# A nanobody against a helical surface of mixed charge

How does a binder hold a surface where acids and bases sit among small nonpolar patches? Burying a hydrophobic side chain can pay, but stripping water from a charge without supplying a partner is costly. That was the problem posed by a largely helical site on a lysozyme inhibitor LprI-like N-terminal domain-containing protein from Lysobacter.

Target sequence: MTRPSYDHCLEQTEGVTPAIQECVDTEYEYQDKRLNDAYKALLTKLPQERHDGLREQQRAWIKKRDADCDTGPEPGQGQTLEANACLVDMTAARAGELEAMLAGA

Starting nanobody: QVQLQESGGGLVQAGGSLTLSCAVSGLSLRYLAMGWFRQAPGKEREFVAAIDRSGGSTYYTDSVKGRFTISRDNAKNTVFLQMNSLKPEDTAVYYCAARPTDDPDNFYDVGGYFYWGQGTQVTVSS

In silico complex, binder last:
């Protein structure tokens, strides 16, 4: 789940493209760190024989995210913003999934 | 889909310079950590340089420190490798590589990179 501060940031932009991109970048940085922290913690807690499976799951997820959020060959500003927001949303959802796995480990 | 295209390779005399470029499409460069690898004939692909998503951290293999500089231009969706003081042992195919999220695997590791270019030949003559 993305943070309430992300929603608030977007509300303050009044549709101005550079301001929207800044909100997206800030949230992406947070969610990416959150995801990577959970992933590293899982590798630490899981026995070695489970590591390859987790890495393959993460690789598959990355390919799916990038395919779902693909900008296409020559995106306009709006398409680029939509694709970047798509990356934020998918990264936040995956971070939550990994955190849930960590809690159950 | 995410595609990487290298350019700028060629033949250069020892002591010379080249700039390699890597154009990225399908994904914004701002969310990618980037690396350069190289492969000489009969050898394994080896790490050369890496740059994080923000550009705040750069990393180099020891044999290129002080001679090579990795940089990124998010507006052009392009990563660069400036190669100065080239030596014959720098002769190799150079590959651009990308990873869209920080993986706990070492950024030196080929296996940590998800997207690869086709490579560009750099040949350094004596």
């Amino acid at each position: 789940m993305t943070r309430p501060s992300y929603d608030h940031c977007l509300e303050q932009t009044e549709g101005v493209t550079p301001a929207i991109q800044e909100c997206v970048d800030t949230e992406y940085e947070y969610q990416d760190k959150r995801l990577n922290d959970a992933y590293k913690a899982l590798l630490t807690k899981l026995p070695q024989e489970r590591h390859d499976g987790l890495r393959e799951q993460q690789r598959a997820w990355i390919k799916k995210r990038d395919a779902d959020c693909d900008t296409g060959p020559e995106p306009g500003q709006g398409q680029t913003l939509e694709a970047n927001a798509c990356l934020v949303d998918m990264t936040a959802a995956r971070a939550g999934e990994l955190e849930a796995m960590l809690a159950g480990a | 889909q995410v595609q990487l295209q290298e350019s700028g390779g060629g033949l250069v005399q020892a002591g010379g310079s080249l700039t390699l470029s890597c154009a990225v499409s399908g994904l914004s460069l701002r969310y990618l950590a980037m690396g350069w690898f190289r492969q000489a004939p009969g050898k394994e692909r080896e790490f050369v340089a890496a740059i994080d998503r923000s550009g705040g951290s750069t990393y180099y293999t020891d044999s290129v420190k002080g001679r090579f500089t990795i940089s990124r231009d998010n507006a052009k969706n392009t990563v660069f490798l400036q190669m100065n003081s080239l030596k014959p042992e720098d002769t190799a195919v150079y590959y651009c590589a990308a990873r869209p999220t920080d993986d706990p695997d070492n950024f030196y590791d080929v296996g940590g990179y998800f997207y690869w270019g086709q490579g560009t030949q750099v040949t350094v003559s004596s």

Every structure here, and every gain, loss or tie, was a computational estimate rather than a measurement. Numbering runs sequentially along each chain and follows no antibody scheme.

In the starting model, the binder's first loop, CDR1, lay against target Asp25, Tyr28 and Leu87. CDR2 offered Arg53 to target Asp32, and the long CDR3 reached target Asn36, Arg59, Ile62 and Asp66. Each trial made one or more swaps in the best binder so far, the incumbent.

## CDR3 and the basic side of the site

Our calculations indicated that the first trial, Asn106Thr with Asp109Arg, favored complex formation. Neither CDR3 position had held a steady contact. Now Thr106 rested against target Arg55, and binder Tyr115 gained a hydrogen bond to target Arg65. Arg109 also came near Arg55, a meeting of like charges that hardly explained the gain. Both swaps were carried forward, with neither tested alone.

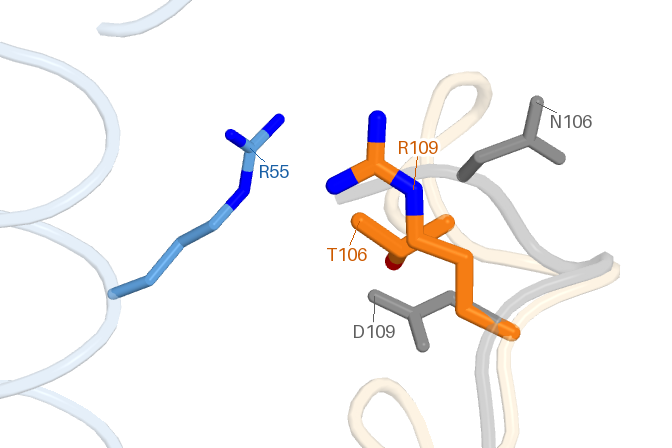
Asn106Thr and Asp109Arg beside target Arg55, with old side chains gray, new ones orange and target residues blue. These views use one predicted model apiece and draw its polar contacts as dashes; a bond that most other predictions lack is treated as absent in the text.

In trial 2, Arg30Gly, Asp102Pro and Gly111Ala together seemed strongly unfavorable to predicted binding. Asp102 had formed a salt bridge with target Lys40, whereas proline only grazed target Asp32 and Asn36. Position 30 had no steady partner either way, and Ala111 kept the backbone hydrogen bond to target Arg59. The binder shifted, perhaps because proline constrained CDR3.

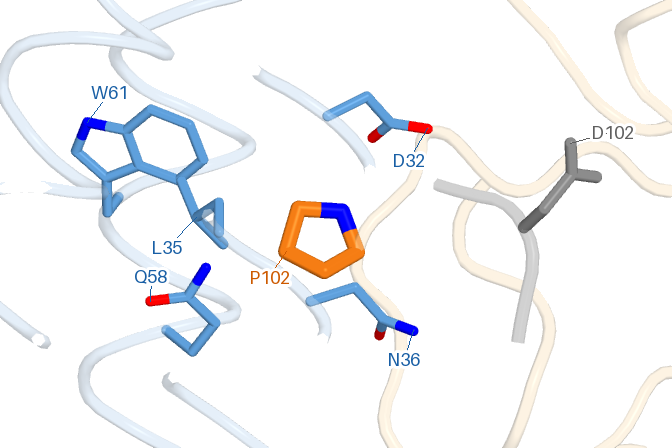
Asp102Pro near target Asp32, Leu35, Asn36, Gln58 and Trp61.

The binder bearing Phe114Ser, in trial 3, was predicted to engage the target far less tightly than the incumbent. The phenyl ring had leaned on target Arg59 and Ile62. Serine held neither, and the pose moved, suggesting that this small side chain left too much of the surface uncovered.

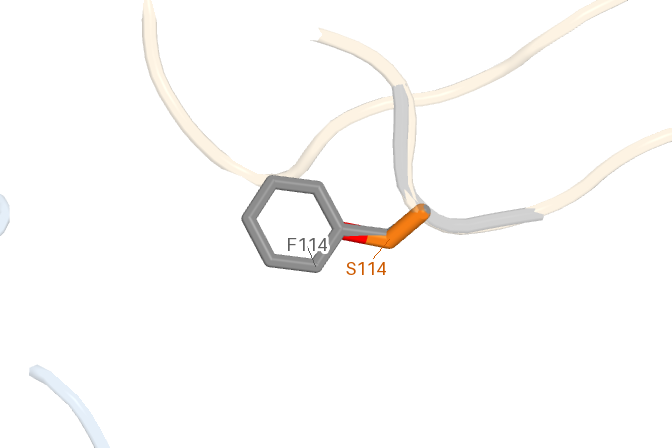
Phe114Ser, with no target residue close enough to be drawn.

## The Tyr39 patch and the acidic flanks

Trial 4 introduced Leu27Asn, Thr101Gly and Asp105Asn, and what we got was a steep decline in predicted binding. Leu27 had brushed target Tyr28 and Leu87, Thr101 had met target Tyr39, and Asp105 had paired with target Arg55. The swaps removed nonpolar surface and a charge at once, and the variant could not be placed reliably.

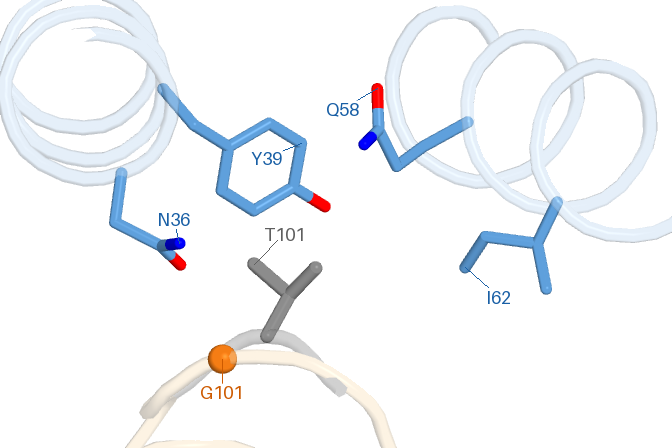
Thr101Gly, overlaid on the earlier pose near target Asn36, Tyr39, Gln58 and Ile62.

The calculations for trial 5 indicated that Thr101Gln with Tyr115Gln strongly disfavored complex formation. Tyr115 had hydrogen-bonded to target Arg65 and Asp66 while lying against the latter. Glutamine can hydrogen-bond but lacks a broad, rigid ring, and at 101 it brought a polar amide toward target Tyr39. With the pose uncertain, either swap could have been responsible.

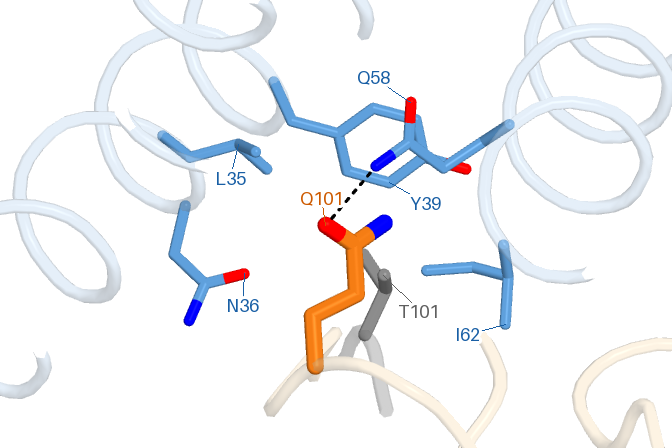
Thr101Gln near target Leu35, Asn36, Tyr39, Gln58 and Ile62.

Placed in the incumbent for trial 6, Leu27Glu and Tyr31Pro appeared highly unfavorable to modelled binding. Tyr31 had covered target Tyr28, Glu29 and Asp32. Proline removed that ring, while glutamate added negative charge near an already acidic helix. Both were plausible liabilities, though no dependable pose emerged to check them.

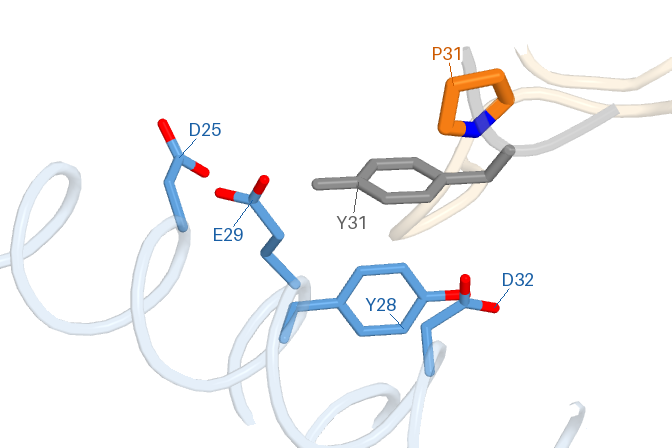
Tyr31Pro, overlaid on the earlier pose near target Asp25, Tyr28, Glu29 and Asp32.

Trial 7's binder, bearing Leu27Glu, Arg53Ser and Tyr115Glu, was expected to hold the target much less tightly. Arg53 had formed a salt bridge with target Asp32 and touched Asn36. Serine could not supply that charge, and Glu115 put an acid where tyrosine had met target Asp66. Electrostatics may have been the trouble, but the binder's placement was unresolved.

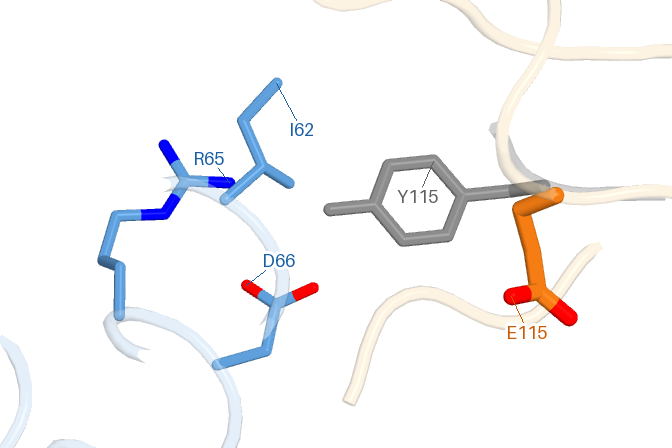
Tyr115Glu, overlaid on the earlier pose near target Ile62, Arg65 and Asp66.

## CDR3 around Ile62

With Thr101Met in trial 8, we got an improvement in predicted binding. Threonine had reached only target Tyr39, while methionine extended to Gln58 and Ile62 as well. Its flexible, nonpolar chain probably filled the space between these helices better. Binder Tyr113 gained a backbone hydrogen bond to target Arg59, although binder Asp102 lost its salt bridge to Lys40. Met101 joined the incumbent.

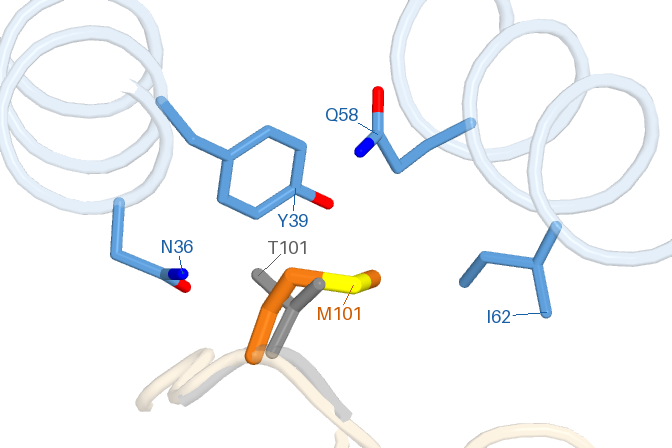
Thr101Met among target Asn36, Tyr39, Gln58 and Ile62.

Our calculations indicated that Met101Phe with Phe114Asn, trial 9, heavily disfavored the complex. Phe101 kept target Tyr39 and Ile62 but lost Gln58, and Asn114 kept Ile62 but lost Arg59. Hydrogen bonds from binder Tyr113 to target Arg59 and from Tyr115 to Arg65 also disappeared. A rigid ring may have fitted less well than methionine, but the swaps were not separated.

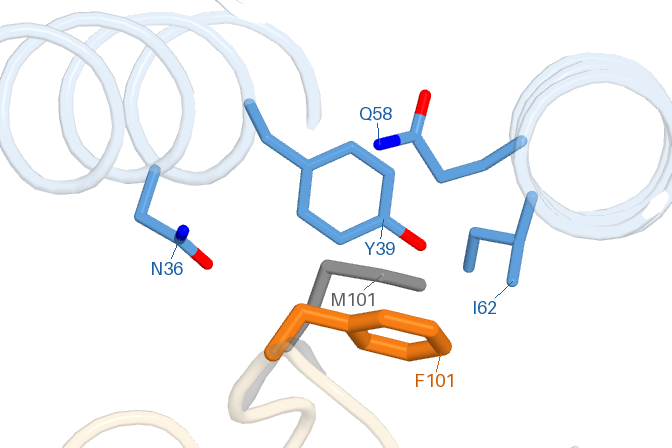
Met101Phe among target Asn36, Tyr39, Gln58 and Ile62.

In trial 10, Pro100Leu, Asp105Gly and Tyr115Asn seemed very unfavorable to computed binding. Pro100 had sat against target Ile62, Asp105 had paired with Arg55, and Tyr115 had bonded to Arg65 and Asp66. Replacing proline and adding glycine could also have loosened the loop. The model settled on no trustworthy arrangement.

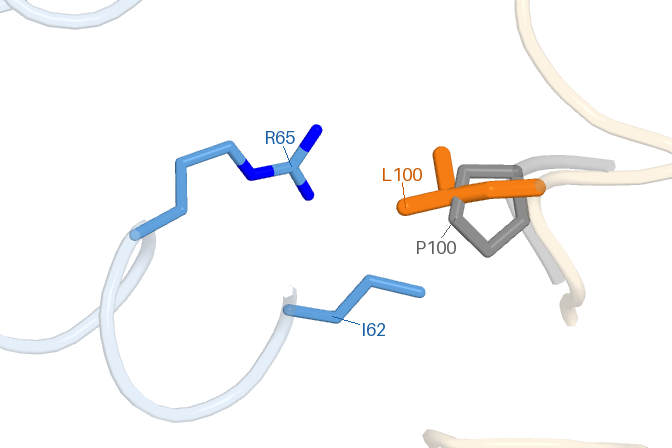
Pro100Leu, overlaid on the earlier pose near target Ile62 and Arg65.

The binder bearing Tyr31Gln, Asp103Pro and Phe114Trp, trial 11, was predicted to engage far more weakly. Asp103 had hydrogen-bonded to target Tyr39, touched Leu43 and formed a salt bridge with Arg55, and proline had no carboxylate to offer. The ring at 31 went too, and the one at 114 grew. Without a reliable pose, we could not divide the blame.

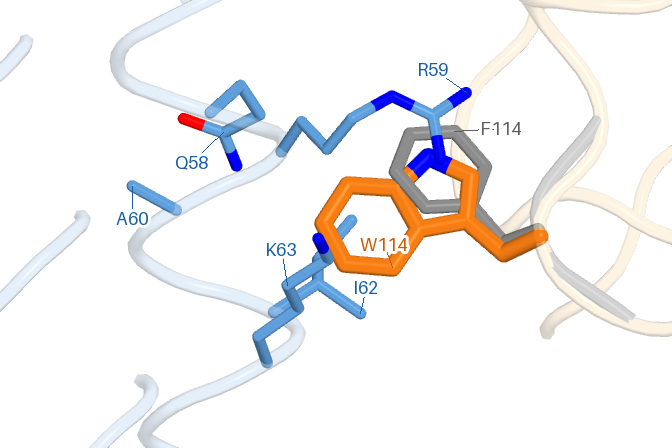
Phe114Trp, overlaid on the earlier pose near target Gln58, Arg59, Ala60, Ile62 and Lys63.

Trial 12 introduced Pro100Ala alone, and the result was a sharp drop in predicted binding. Alanine gave up proline's contact with target Ile62 and made a backbone hydrogen bond to Asn36, as did binder Asp102. Binder Met101 traded Ile62 for Leu35, and Tyr113 lost its bond to target Arg59. Proline's ring probably supplied both nonpolar contact and loop shape.

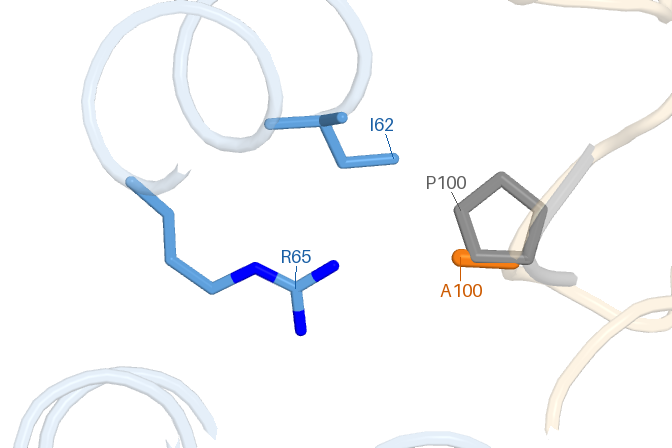
Pro100Ala near target Ile62 and Arg65.

## CDR1 and the length of CDR3

The calculations for trial 13 indicated that Tyr31Arg strongly disfavored complex formation. A positive charge might seem suited to this acidic helix, yet arginine retained only target Tyr28, losing tyrosine's contacts with Glu29 and Asp32. It apparently could not turn its charge into a salt bridge, and binder Asp102 regaining target Lys40 did not compensate.

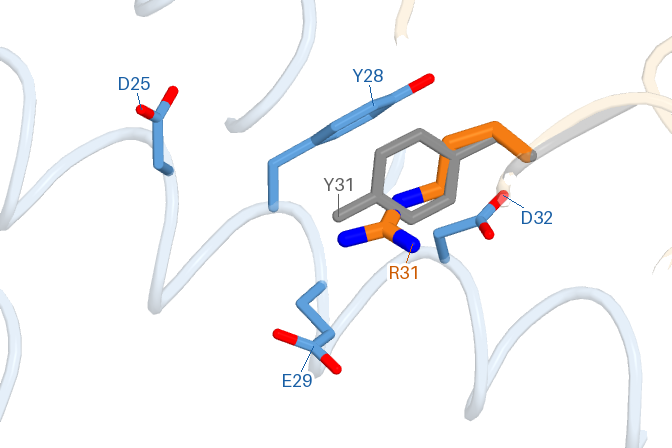
Tyr31Arg near target Asp25, Tyr28, Glu29 and Asp32.

Leu32Pro, Met101Glu and Phe114Asn, in trial 14, appeared deeply unfavorable to modelled binding. Glu101 kept only target Tyr39, bringing a charge to a partly nonpolar patch, and Asn114 kept only Ile62. Binder position 32 had no steady contact before or after, but CDR1 rearranged: Tyr31 left target Tyr28 and Asp32, while Leu27 met Asp25, Asn84 and Leu87.

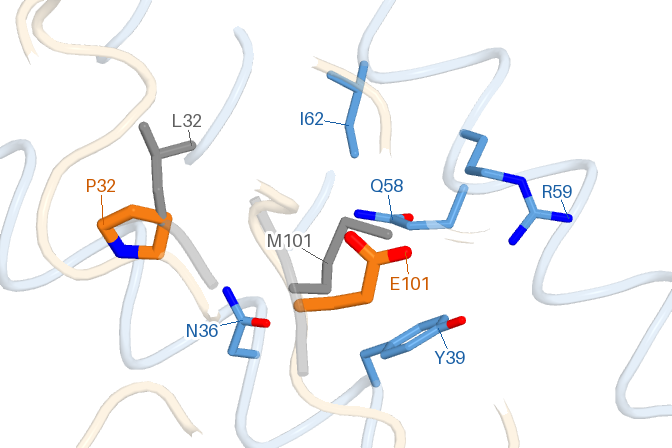
Met101Glu and Leu32Pro, with target Asn36, Tyr39, Gln58, Arg59 and Ile62.

The binder bearing Gly111Asp, trial 15, was predicted to engage about as tightly as the incumbent. Its hydrogen bond to target Arg59 came from the backbone, so it survived the swap, and the new carboxylate formed no salt bridge. The incumbent stayed.

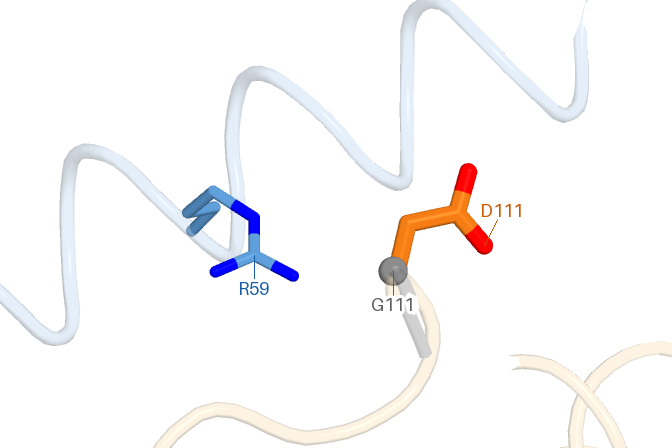
Gly111Asp beside target Arg59.

Trial 16 combined Asp105Glu, Gly111Asp and Phe114Asn, and we got an improvement in predicted binding. Glu105 traded a salt bridge for a glancing contact with target Arg55, Asp111 kept the backbone bond to Arg59, and Asn114 touched only Ile62. Binder Pro100 and Asp102 gained backbone bonds to target Asn36, and Met101 traded Ile62 for Leu35, while Tyr113 and Tyr115 lost their bonds to Arg59 and Arg65. A similar rearrangement had accompanied Pro100Ala, so these contacts did not readily explain the gain. All three swaps were carried forward.

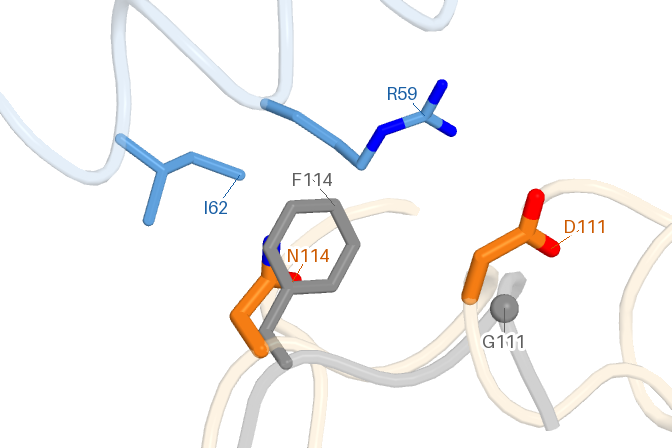
Phe114Asn and Gly111Asp near target Arg59 and Ile62.

Our calculations indicated that Leu27Pro, Tyr31Asn and Arg109Tyr, trial 17, were together roughly neutral toward complex formation. Pro27 left target Tyr28 to graze Asn84 and Leu87, and Asn31 only skimmed Glu29 and Asp32. Tyr109 had no steady partner, losing arginine's salt bridge to target Asp52 but also its closeness to Arg55 and Arg59. Relief of repulsion may have offset the losses. The incumbent stayed.

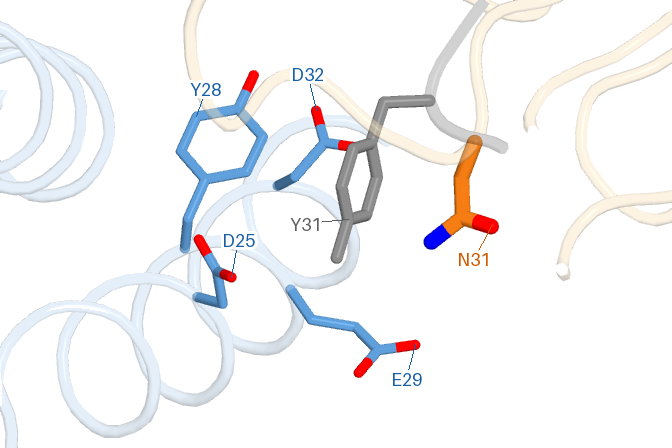
Tyr31Asn near target Asp25, Tyr28, Glu29 and Asp32.

In trial 18, Ala33Pro, Met101Phe and Thr106Ile seemed unfavorable to predicted binding. Position 33 had no steady contact either way, and Ile106 lay against target Arg55 as threonine had. Phe101 gained target Ile62 but gave up Leu35 and Asn36. Binder Pro100 and Arg53 also lost contacts with Asn36, which new hydrogen bonds from Glu105 to target His51 and Tyr115 to Arg65 apparently failed to repay.

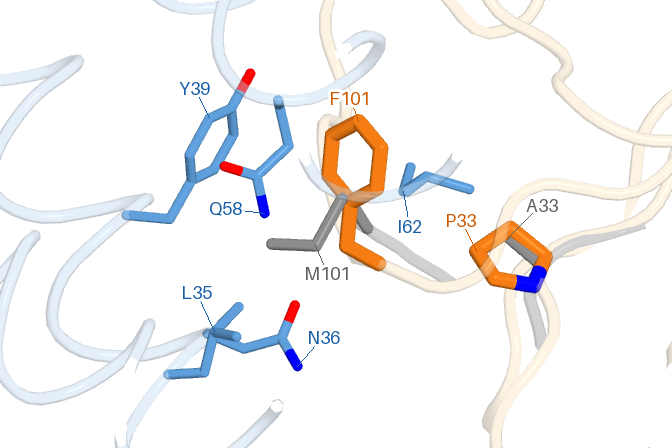
Met101Phe and Ala33Pro, with target Leu35, Asn36, Tyr39, Gln58 and Ile62.

## What the site asks of a binder

The best design came from trial 16 and carried Thr101Met, Asp105Glu, Asn106Thr, Asp109Arg, Gly111Asp and Phe114Asn. It was predicted to bind far better than the start, with a confidently modelled interface.

Final nanobody: QVQLQESGGGLVQAGGSLTLSCAVSGLSLRYLAMGWFRQAPGKEREFVAAIDRSGGSTYYTDSVKGRFTISRDNAKNTVFLQMNSLKPEDTAVYYCAARPMDDPETFYRVDGYNYWGQGTQVTVSS

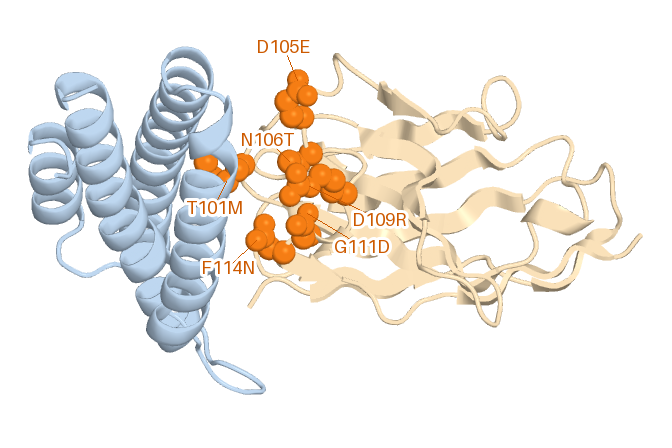
The whole final complex, with the target pale blue, the binder pale orange and side chains that differ from the start as orange spheres.

The predictions favored a CDR3 centered on Pro100, against target Ile62, and a flexible, nonpolar Met101, against Leu35, Asn36, Tyr39 and Gln58. Around these they retained binder Arg53 paired with target Asp32, Asp103 with Arg55 and Tyr39, and Tyr115 with Asp66, although those residues were only ever replaced alongside others. Thr106 and Arg109 were favored as a pair.

Elsewhere the predictions were more conditional. Position 111 bonded through its backbone and accepted glycine or aspartate. Position 114 did best with a side chain that reached target Ile62, either phenylalanine or, in the company of Glu105 and Asp111, asparagine. Tyrosine suited position 31, though asparagine was tolerated in one combination.

The clearest swaps to avoid, each predicted to be costly on its own, were alanine at 100, serine at 114 and arginine at 31. Glycine, glutamine, glutamate and phenylalanine at 101 appeared only in losing combinations. On this surface, the predictions favored a close fit around target Tyr39 and Ile62, and an opposite charge nearby was no guarantee of a better interface.